The target is the uncharacterized peptidase Lin0382 from Listeria innocua serovar 6a.

Target sequence: MKNLFLTSSFKDVVPLFTEFESNLQGKTVTFIPTASTVEEVVFYVEAGKKALEKLGLFVVELDVATESLDHIAATLRKNDFIYVTGGNTFFLLQELKRTGADKLILEEIAAGKLYIGESAGAVITSPNIAYIQSMDSPKKAEQLTNYDALNLVDFCTLPHYNNIPFKKITQKIVADYTKSLKMHPISNHEAILVRDEEVITKLANGKTD

Starting minibinder: MKTHSEKVREAIEDLKNGHATEIKLLNLKDEPSPEELEEVQEIAREEGFKLTVDGKSISITFA

Co-folded model of the target and the binder:
């Protein structure tokens, strides 16, 4: 049974997450910050981690780029949830494919493990990530020759839609790709909720917080 | 297999009881028929919600 919670900014949609998964206290999360390790600005990594901890979750960090496949497998299997942070989507895809962690994550999701994807972590669930090139630099992933991704959904998630500083670039991506790709743009206050074949978006009350 | 009306009723309950201000039903297998469209619009109106259809997607907000 496939369960995905796809976001632009996890901290801004926490109330929607608690509606999606209500059994949180004492659960453990494999927290994969790999996409962020090649970025200069990474405030969203700690913000997401703190949001999980405030919900009563125990966060177990796992940088797939630096760990053995055996350790990656053991960590993914032991913990209740998977969380993949934002950062460079092309670097994330390269490291997932290089290590074989992509297949391990797919196995755990197929077994029913909840997947939480923030920004790059949401994009990676698409069939192919070529559409995100103007927002993320493929130059961070020099060994990546094929942009086919996890293919967990039949659509392309576009995060940070209409949000500063991405307002113009996200609108351009929609204009460029909407006729050739099935796109689902989401703002920082929206989430895509997936249960098997059922797909909805929810808009949080994001006015002041 | 849930009908369009069943999905709309579930979304309305989520809006009433949760923290969302808008729900979009995506990935519908087909567009609502004219009869289904009338039915889901009536459900939304009776419950005090605004419903719009765009091809294979349905958006629901508070009226």
């Amino acid at each position: 049974m496939k369960n995905l919670f796809l976001t632009s900014s996890f901290k801004d949609v926490v109330p929607l997450f608690t509606e999606f998964e209500s059994n949180l206290q004492g659960k453990t999360v494999t927290f994969i910050p790999t996409a962020s390790t090649v970025e200069e600005v990474v405030f969203y990594v700690e913000a997401g981690k703190k949001a999980l901890e405030k919900l009563g979750l125990f966060v177990v960090e796992l940088d797939v780029a630096t760990e053995s496949l055996d350790h990656i497998a053991a960590t993914l299997r032991k913990n209740d949830f998977i969380y993949v942070t934002g950062g460079n989507t092309f670097f994330l895809l390269q490291e997932l494919k290089r290590t074989g962690a992509d297949k391990l994550i797919l196995e755990e999701i197929a077994a029913g493990k909840l997947y939480i994807g923030e920004s790059a972590g949401a994009v990676i669930t698409s069939p192919n990530i070529a559409y995100i090139q103007s927002m993320d630099s493929p130059k961070k992933a020099e060994q990546l020759t094929n942009y086919d991704a996890l293919n967990l959904v039949d659509f392309c998630t576009l995060p940070h839609y209409n949000n500063i500083p991405f307002k113009k670039i996200t609108q351009k991506i929609v204009a460029d790709y909407t006729k050739s790709l099935k796109m689902h743009p989401i703002s920082n206050h929206e989430a895509i909720l997936v249960r098997d074949e059922e797909v909805i978006t929810k808009l949080a009350n994001g006015k002041t917080d | 297999m849930k009908t369009h009306s069943e999905k709309v009723r579930e979304a309305i309950e989520d809006l009433k009881n949760g923290h969302a201000t808008e729900i979009k039903l995506l990935n519908l297998k087909d567009e609502p028929s004219p009869e289904e469209l009338e039915e889901v619009q009536e459900i939304a109106r009776e419950e005090g919600f605004k419903l719009t259809v765009d091809g294979k997607s349905i958006s629901i907000t508070f009226a």

All structures here, and all verdicts on whether a swap strengthens, weakens or maintains binding, are computed rather than measured.

The first step swaps the binder's glycine 18 to arginine, alanine 20 to glycine, leucine 26 to glutamate and asparagine 27 to aspartate. The design ranks far lower than the start. Originally, binder Ala20 rests against target Lys202, Leu26 against target His184 and Val199, and Asn27 hydrogen-bonds to target Lys182. The variant cannot be placed reliably on the target, and no single swap can be blamed.

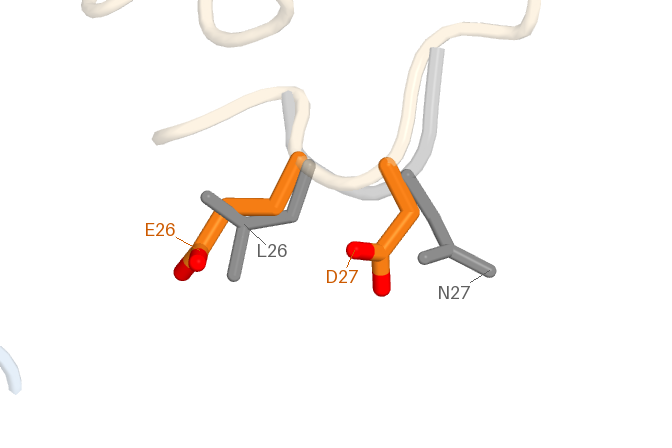
Leucine 26 to glutamate and asparagine 27 to aspartate, with the old binder overlaid on the new pose, old side chains gray, new ones orange, and no target residue (otherwise blue) near enough to draw. Throughout, dashed lines are the polar contacts of just the one model drawn; the text follows the consensus of the predictions, so the two can differ.

Next, the starting binder takes valine 8 to isoleucine, serine 59 to valine and threonine 61 to serine, and it ranks lower. These positions, in the first helix and third strand, have no lasting contact with the target before or after. Contacts are gained and lost elsewhere, but none clearly explains the drop.

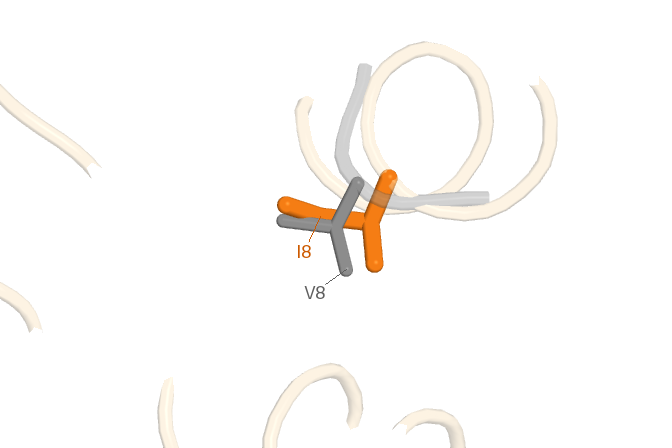
Valine 8 to isoleucine, with no target residue near enough to draw.

Swapping the binder's glutamate 22 to tyrosine, leucine 25 to valine and asparagine 27 to tyrosine ranks far lower than the start. Glu22, in the binder's first strand, originally pairs its backbone with target Leu203, while Leu25 only grazes target Val199 and Ile200. The aromatic rings may be hard to accommodate, but there is no dependable model of the complex to check.

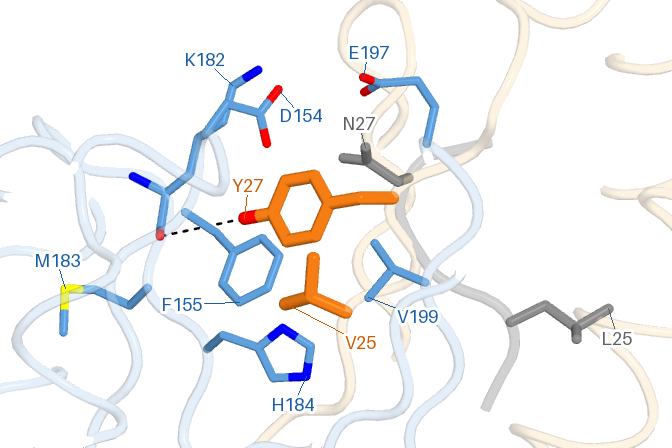
Asparagine 27 to tyrosine and leucine 25 to valine, with target Asp154, Phe155, Lys182, His184 and Val199.

The fourth step changes the binder's histidine 19 to asparagine, threonine 21 to isoleucine and leucine 26 to glutamine. It ranks higher and becomes the best design so far. In the binder's loop, Asn19 stays against target Pro15 and Glu19 and adds a backbone hydrogen bond with target Asn205. Ile21 gives up threonine's side-chain hydrogen bond but lies against target Leu203, a good hydrophobic match. Gln26 keeps the backbone pairing with target Val199, and its amide hydrogen-bonds to target His184 and Thr201, as leucine's side chain cannot. Any of the three may contribute, and all are carried forward.

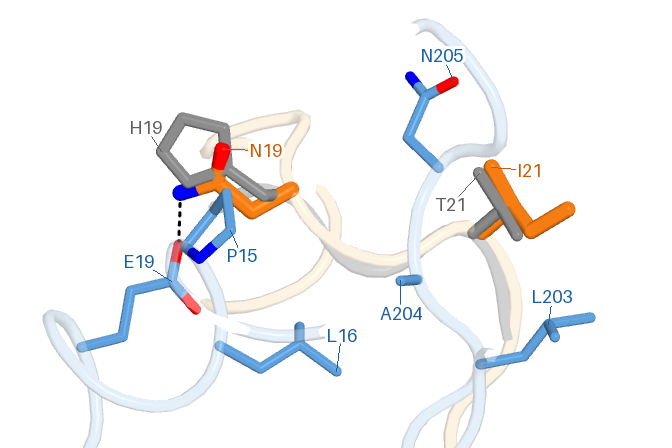
Histidine 19 to asparagine and threonine 21 to isoleucine, with target Pro15, Glu19, Leu203 and Asn205.

On this new binder come glutamate 22 to histidine, lysine 24 to asparagine and glutamine 26 to isoleucine. The result ranks far lower. The old residues pair backbone to backbone with target Leu203, Thr201 and Val199 respectively, joining the two proteins as neighboring strands of a sheet. Changing the whole row may disturb that pairing, although the variant's placement is too uncertain to tell.

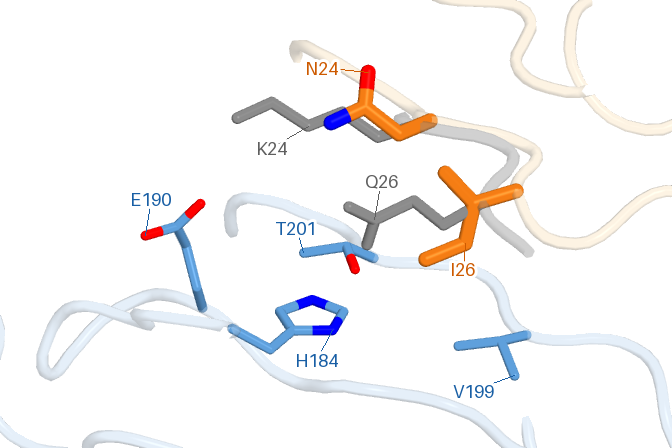
Glutamine 26 to isoleucine and lysine 24 to asparagine, with target His184, Glu190, Val199 and Thr201.

Returning the binder's asparagine 19 to histidine leaves the rank about unchanged. Histidine makes the same contacts with target Pro15 and Glu19, and here it also has the backbone bond with target Asn205. That bond therefore does not require asparagine, and the fourth step's gain probably owes little to this position. Asn19 stays.

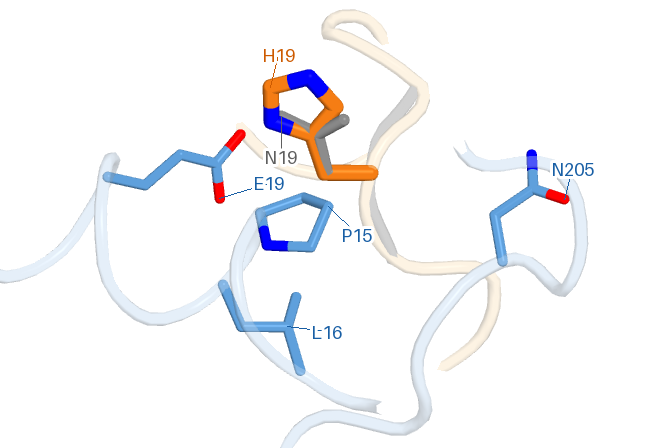
Asparagine 19 to histidine, with target Pro15, Leu16, Glu19 and Asn205.

The seventh step combines asparagine 17 to lysine, asparagine 19 to histidine, isoleucine 21 to threonine and serine 59 to threonine. This binder ranks about level with the best design so far and is not kept. Its Lys17 reaches target Glu19, whereas His19 lacks asparagine's hydrogen bond to that residue. Thr21 retains backbone pairing with target Leu203 but loses the packing, and Thr59 is off the interface. Small gains and losses may cancel.

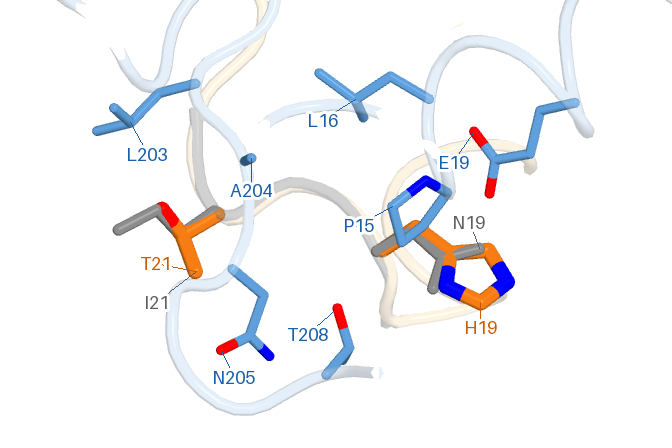
Asparagine 19 to histidine and isoleucine 21 to threonine, with target Pro15, Glu19, Leu203 and Asn205.

With aspartate 14, glutamate 22 and isoleucine 23 each swapped to tryptophan, and glutamine 26 to leucine, the binder ranks far lower. The swaps remove the charge through which Asp14 forms a salt bridge with target Lys202, along with the hydrogen-bonding amide of Gln26. Three bulky rings could also crowd the interface, but no trustworthy complex emerges to separate these possibilities.

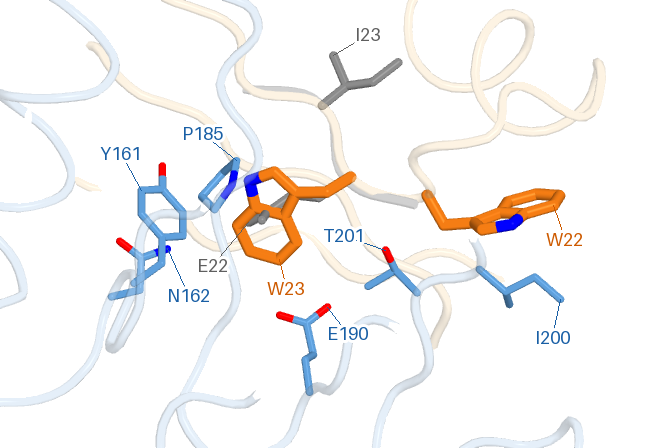
Isoleucine 23 and glutamate 22 to tryptophan, with the old binder overlaid on the new pose and target Tyr161, Glu190, Ile200 and Thr201.

A single binder swap, glutamine 26 to serine, ranks lower than the best design so far. Serine still hydrogen-bonds to target His184 and Thr201, but it loses both the packing and the backbone pairing with target Val199. The binder's loop also loses its backbone bonds to target Asn205. Polarity alone seems insufficient: such a short side chain may reach its partners only by pulling the strand out of position.

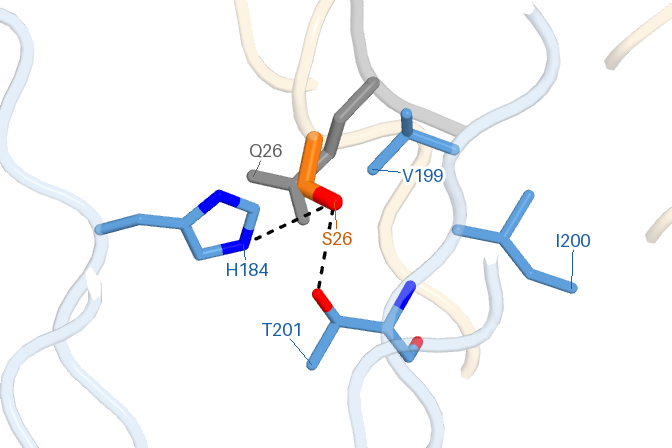
Glutamine 26 to serine, with target His184, Val199, Ile200 and Thr201.

When the binder instead takes glutamine 26 to asparagine, the rank holds about steady. Asparagine loses the hydrogen bond to target His184, yet it bonds to target Thr201 and preserves the packing and backbone pairing with Val199. Set beside serine, this suggests that holding Val199 matters more than reaching His184. Gln26 is retained.

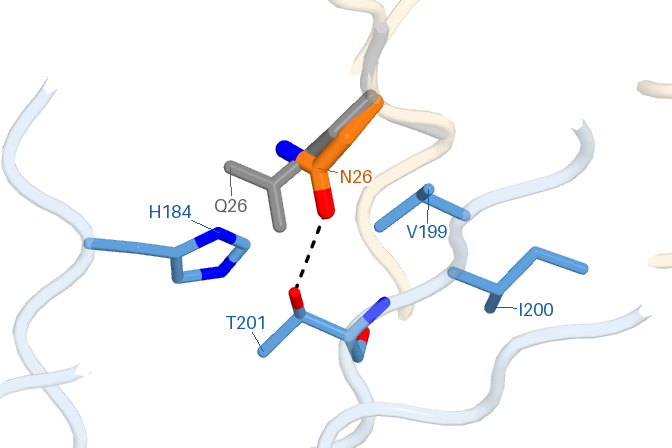
Glutamine 26 to asparagine, with target His184, Val199, Ile200 and Thr201.

The eleventh step swaps the binder's asparagine 17 to lysine, isoleucine 21 to threonine, lysine 24 to arginine and asparagine 27 to aspartate. It ranks far lower. Beforehand, Lys24 pairs with target Thr201 and Asn27 hydrogen-bonds to target Lys182; afterwards, the binding arrangement is uncertain. The first two swaps are tolerated in the seventh step, so suspicion falls on the other two or on the combination.

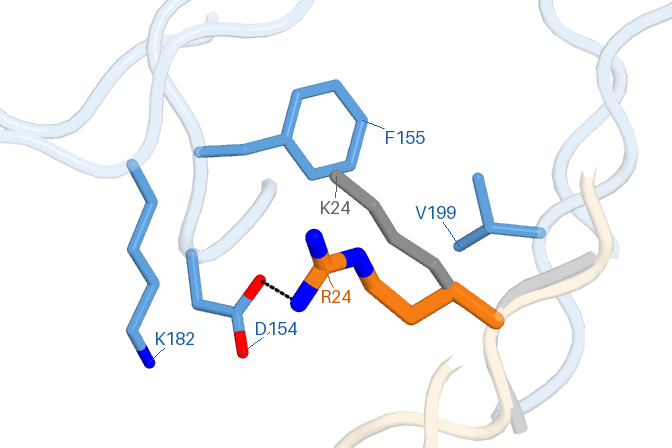
Lysine 24 to arginine, with the old binder overlaid on the new pose and target Asp154, Phe155, Lys182 and Val199.

Changing the binder's isoleucine 21 to leucine makes little difference to the rank. Leucine keeps the backbone bond with target Leu203 and sits against Leu203 and Asn205 as isoleucine does. The site appears indifferent to where this hydrophobic side chain branches, and Ile21 remains.

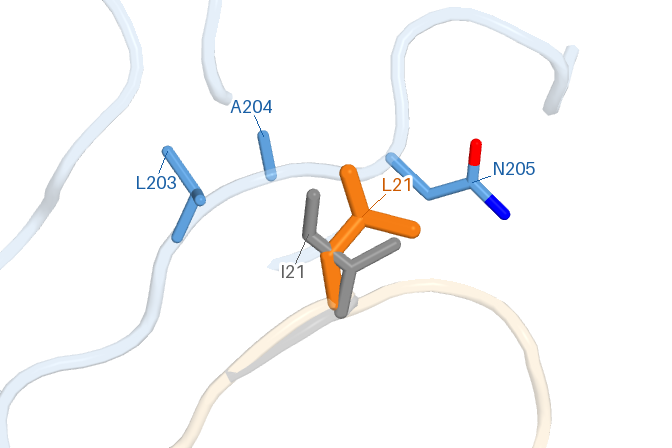
Isoleucine 21 to leucine, with target Leu203, Ala204 and Asn205.

Glycine 18 to serine, in the binder's loop, ranks about the same as the best design so far. Glycine's backbone hydrogen bond to target Asn205 gives way to serine's bonds with target Glu19 and Lys202. Exposed polar groups can also bond to water, which may be why the exchange brings no advantage. The glycine is kept.

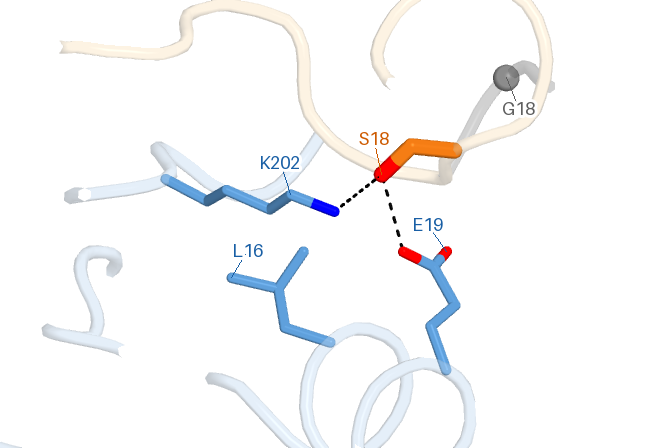
Glycine 18 to serine, with the old binder overlaid on the new pose and target Leu16, Glu19 and Lys202.

The next step is asparagine 17 to lysine alone, in the binder's first helix. It ranks slightly higher and becomes the best design so far. Asparagine hardly reaches target Glu19, while the longer lysine lies against it. A positive charge beside this acidic residue plausibly helps, though no salt bridge is modelled.

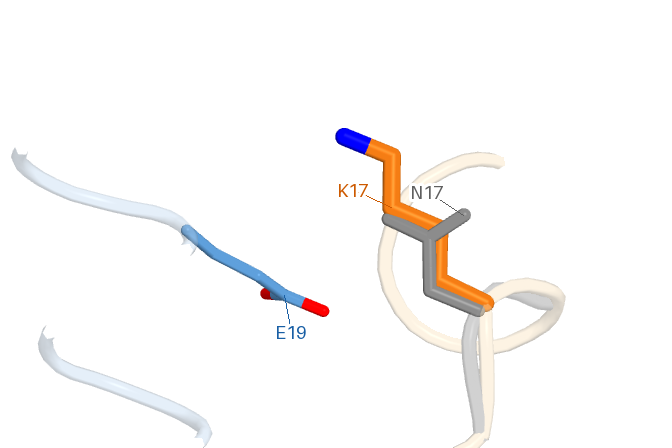
Asparagine 17 to lysine, with target Glu19.

Adding serine 5 to alanine, leucine 25 to isoleucine, lysine 29 to arginine and serine 33 to threonine gives a binder that ranks slightly higher, and all four swaps carry forward. Only position 25 steadily touches the target, meeting its Ile200 both before and after. Isoleucine's beta-branched side chain favors strands and might steady this one, but the contacts do not explain the gain.

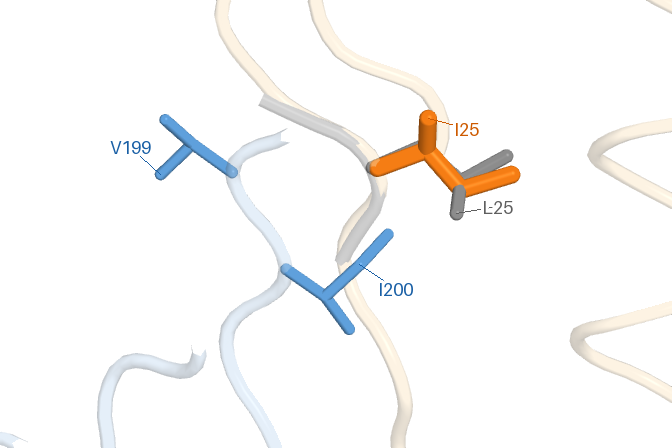
Leucine 25 to isoleucine, with target Val199 and Ile200.

The sixteenth step changes the binder's asparagine 27 to aspartate, lysine 50 to glutamate, lysine 56 to arginine and serine 59 to threonine. Ranking slightly higher, it becomes the best design so far. Asn27 hydrogen-bonds to target Asp154 and Lys182, whereas Asp27 forms a salt bridge with Lys182 and a hydrogen bond to target His184. These may outweigh the like charges now adjacent: binder Asp27 with target Asp154, and binder Arg56 with target Lys182. Binder positions 50 and 59 stay off the interface. No swap is isolated, but Asp27 is evidently tolerated here, so it is unlikely to explain the first and eleventh steps by itself.

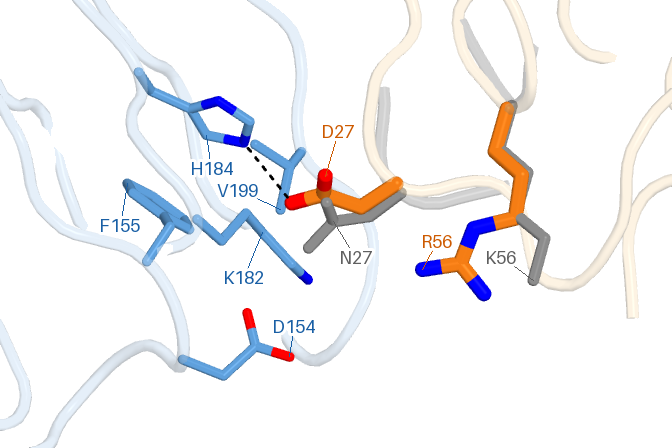
Asparagine 27 to aspartate and lysine 56 to arginine, with target Asp154, Lys182 and His184.

Swapping the binder's asparagine 19 to tryptophan, glutamate 22 to isoleucine, lysine 24 to tyrosine and glutamine 26 to glutamate ranks far lower. The backbone pairing survives, and Trp19 even adds contact with target Thr208, but binder Asp27 loses its salt bridge with target Lys182. Glu26 keeps glutamine's contacts, yet confining a charge at the interface beside Asp27 could be costly. The contacts do not fully account for so large a fall.

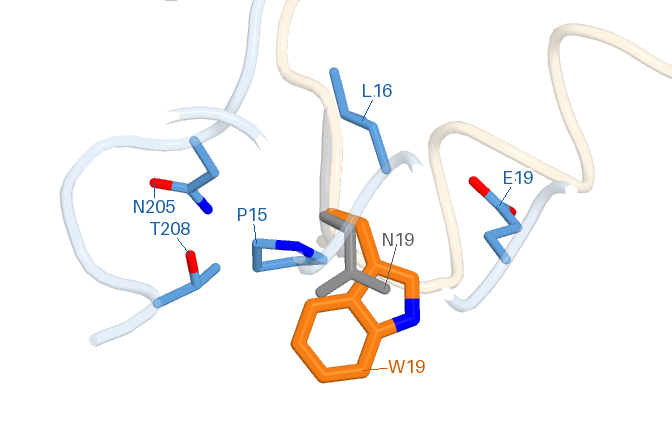
Asparagine 19 to tryptophan, with target Pro15, Glu19, Asn205 and Thr208.

Another step swaps the binder's asparagine 19 to proline, aspartate 27 to phenylalanine and glutamate 46 to lysine. Against the best design so far, it ranks far lower. Pro19 touches target Pro15, Leu16 and Glu19 but loses the hydrogen bonds to Glu19 and Asn205, consistent with proline having no hydrogen-bond donor. Phe27 gives up aspartate's bonds to target Lys182 and His184 and finds no stable partner, while binder position 46 remains out of contact. Losing polar anchors at both ends of the strand is a plausible cause.

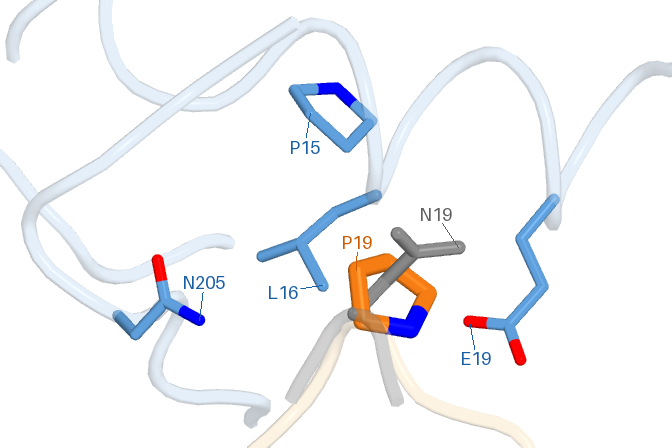
Asparagine 19 to proline, with target Pro15, Leu16, Glu19 and Asn205.

The overall best design comes from the sixteenth step and includes the swaps of the fourth, fourteenth and fifteenth. It ranks far higher than the start, and its interface is predicted with confidence.

Its sequence: MKTHAEKVREAIEDLKKGNAIEIKIQDLRDEPTPEELEEVQEIAREEGFELTVDGRSITITFA

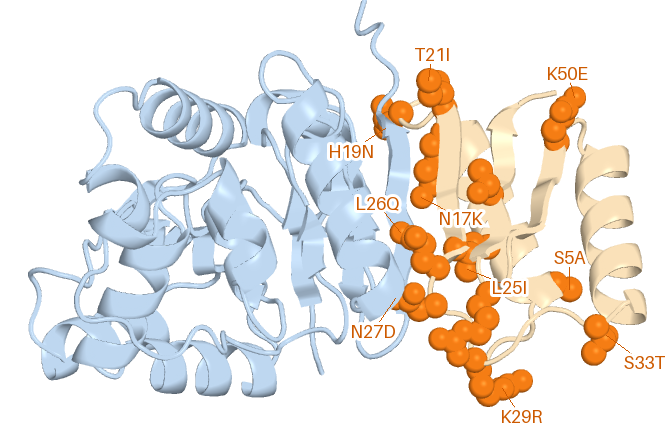
The whole final complex, with the target pale blue, the binder pale orange and side chains that differ from the start as orange spheres.

For this target, the predictions favor a binder whose residues 21 to 26 form a strand paired with the backbone of target Val199, Thr201 and Leu203. Along that strand, they favor isoleucine or leucine at 21 against target Leu203, an aliphatic side chain at 25 against target Ile200, and glutamine or asparagine at 26 to bond with target Thr201 while staying against Val199.

They also favor polar anchors at either end. Binder position 19 suits asparagine or histidine, and lysine at 17 adds a slight predicted benefit beside target Glu19. Position 27 suits aspartate or asparagine facing target Lys182. The best design also keeps its Asp14, Ala20 and Ile23 around target Lys202.

The predictions disfavor serine at binder position 26. Proline at 19, aromatic residues at 27, glutamate at 26 and replacements of Glu22 or Lys24 appear only in designs that rank far lower. They are best avoided, although each comes with other swaps and its own cost is unknown.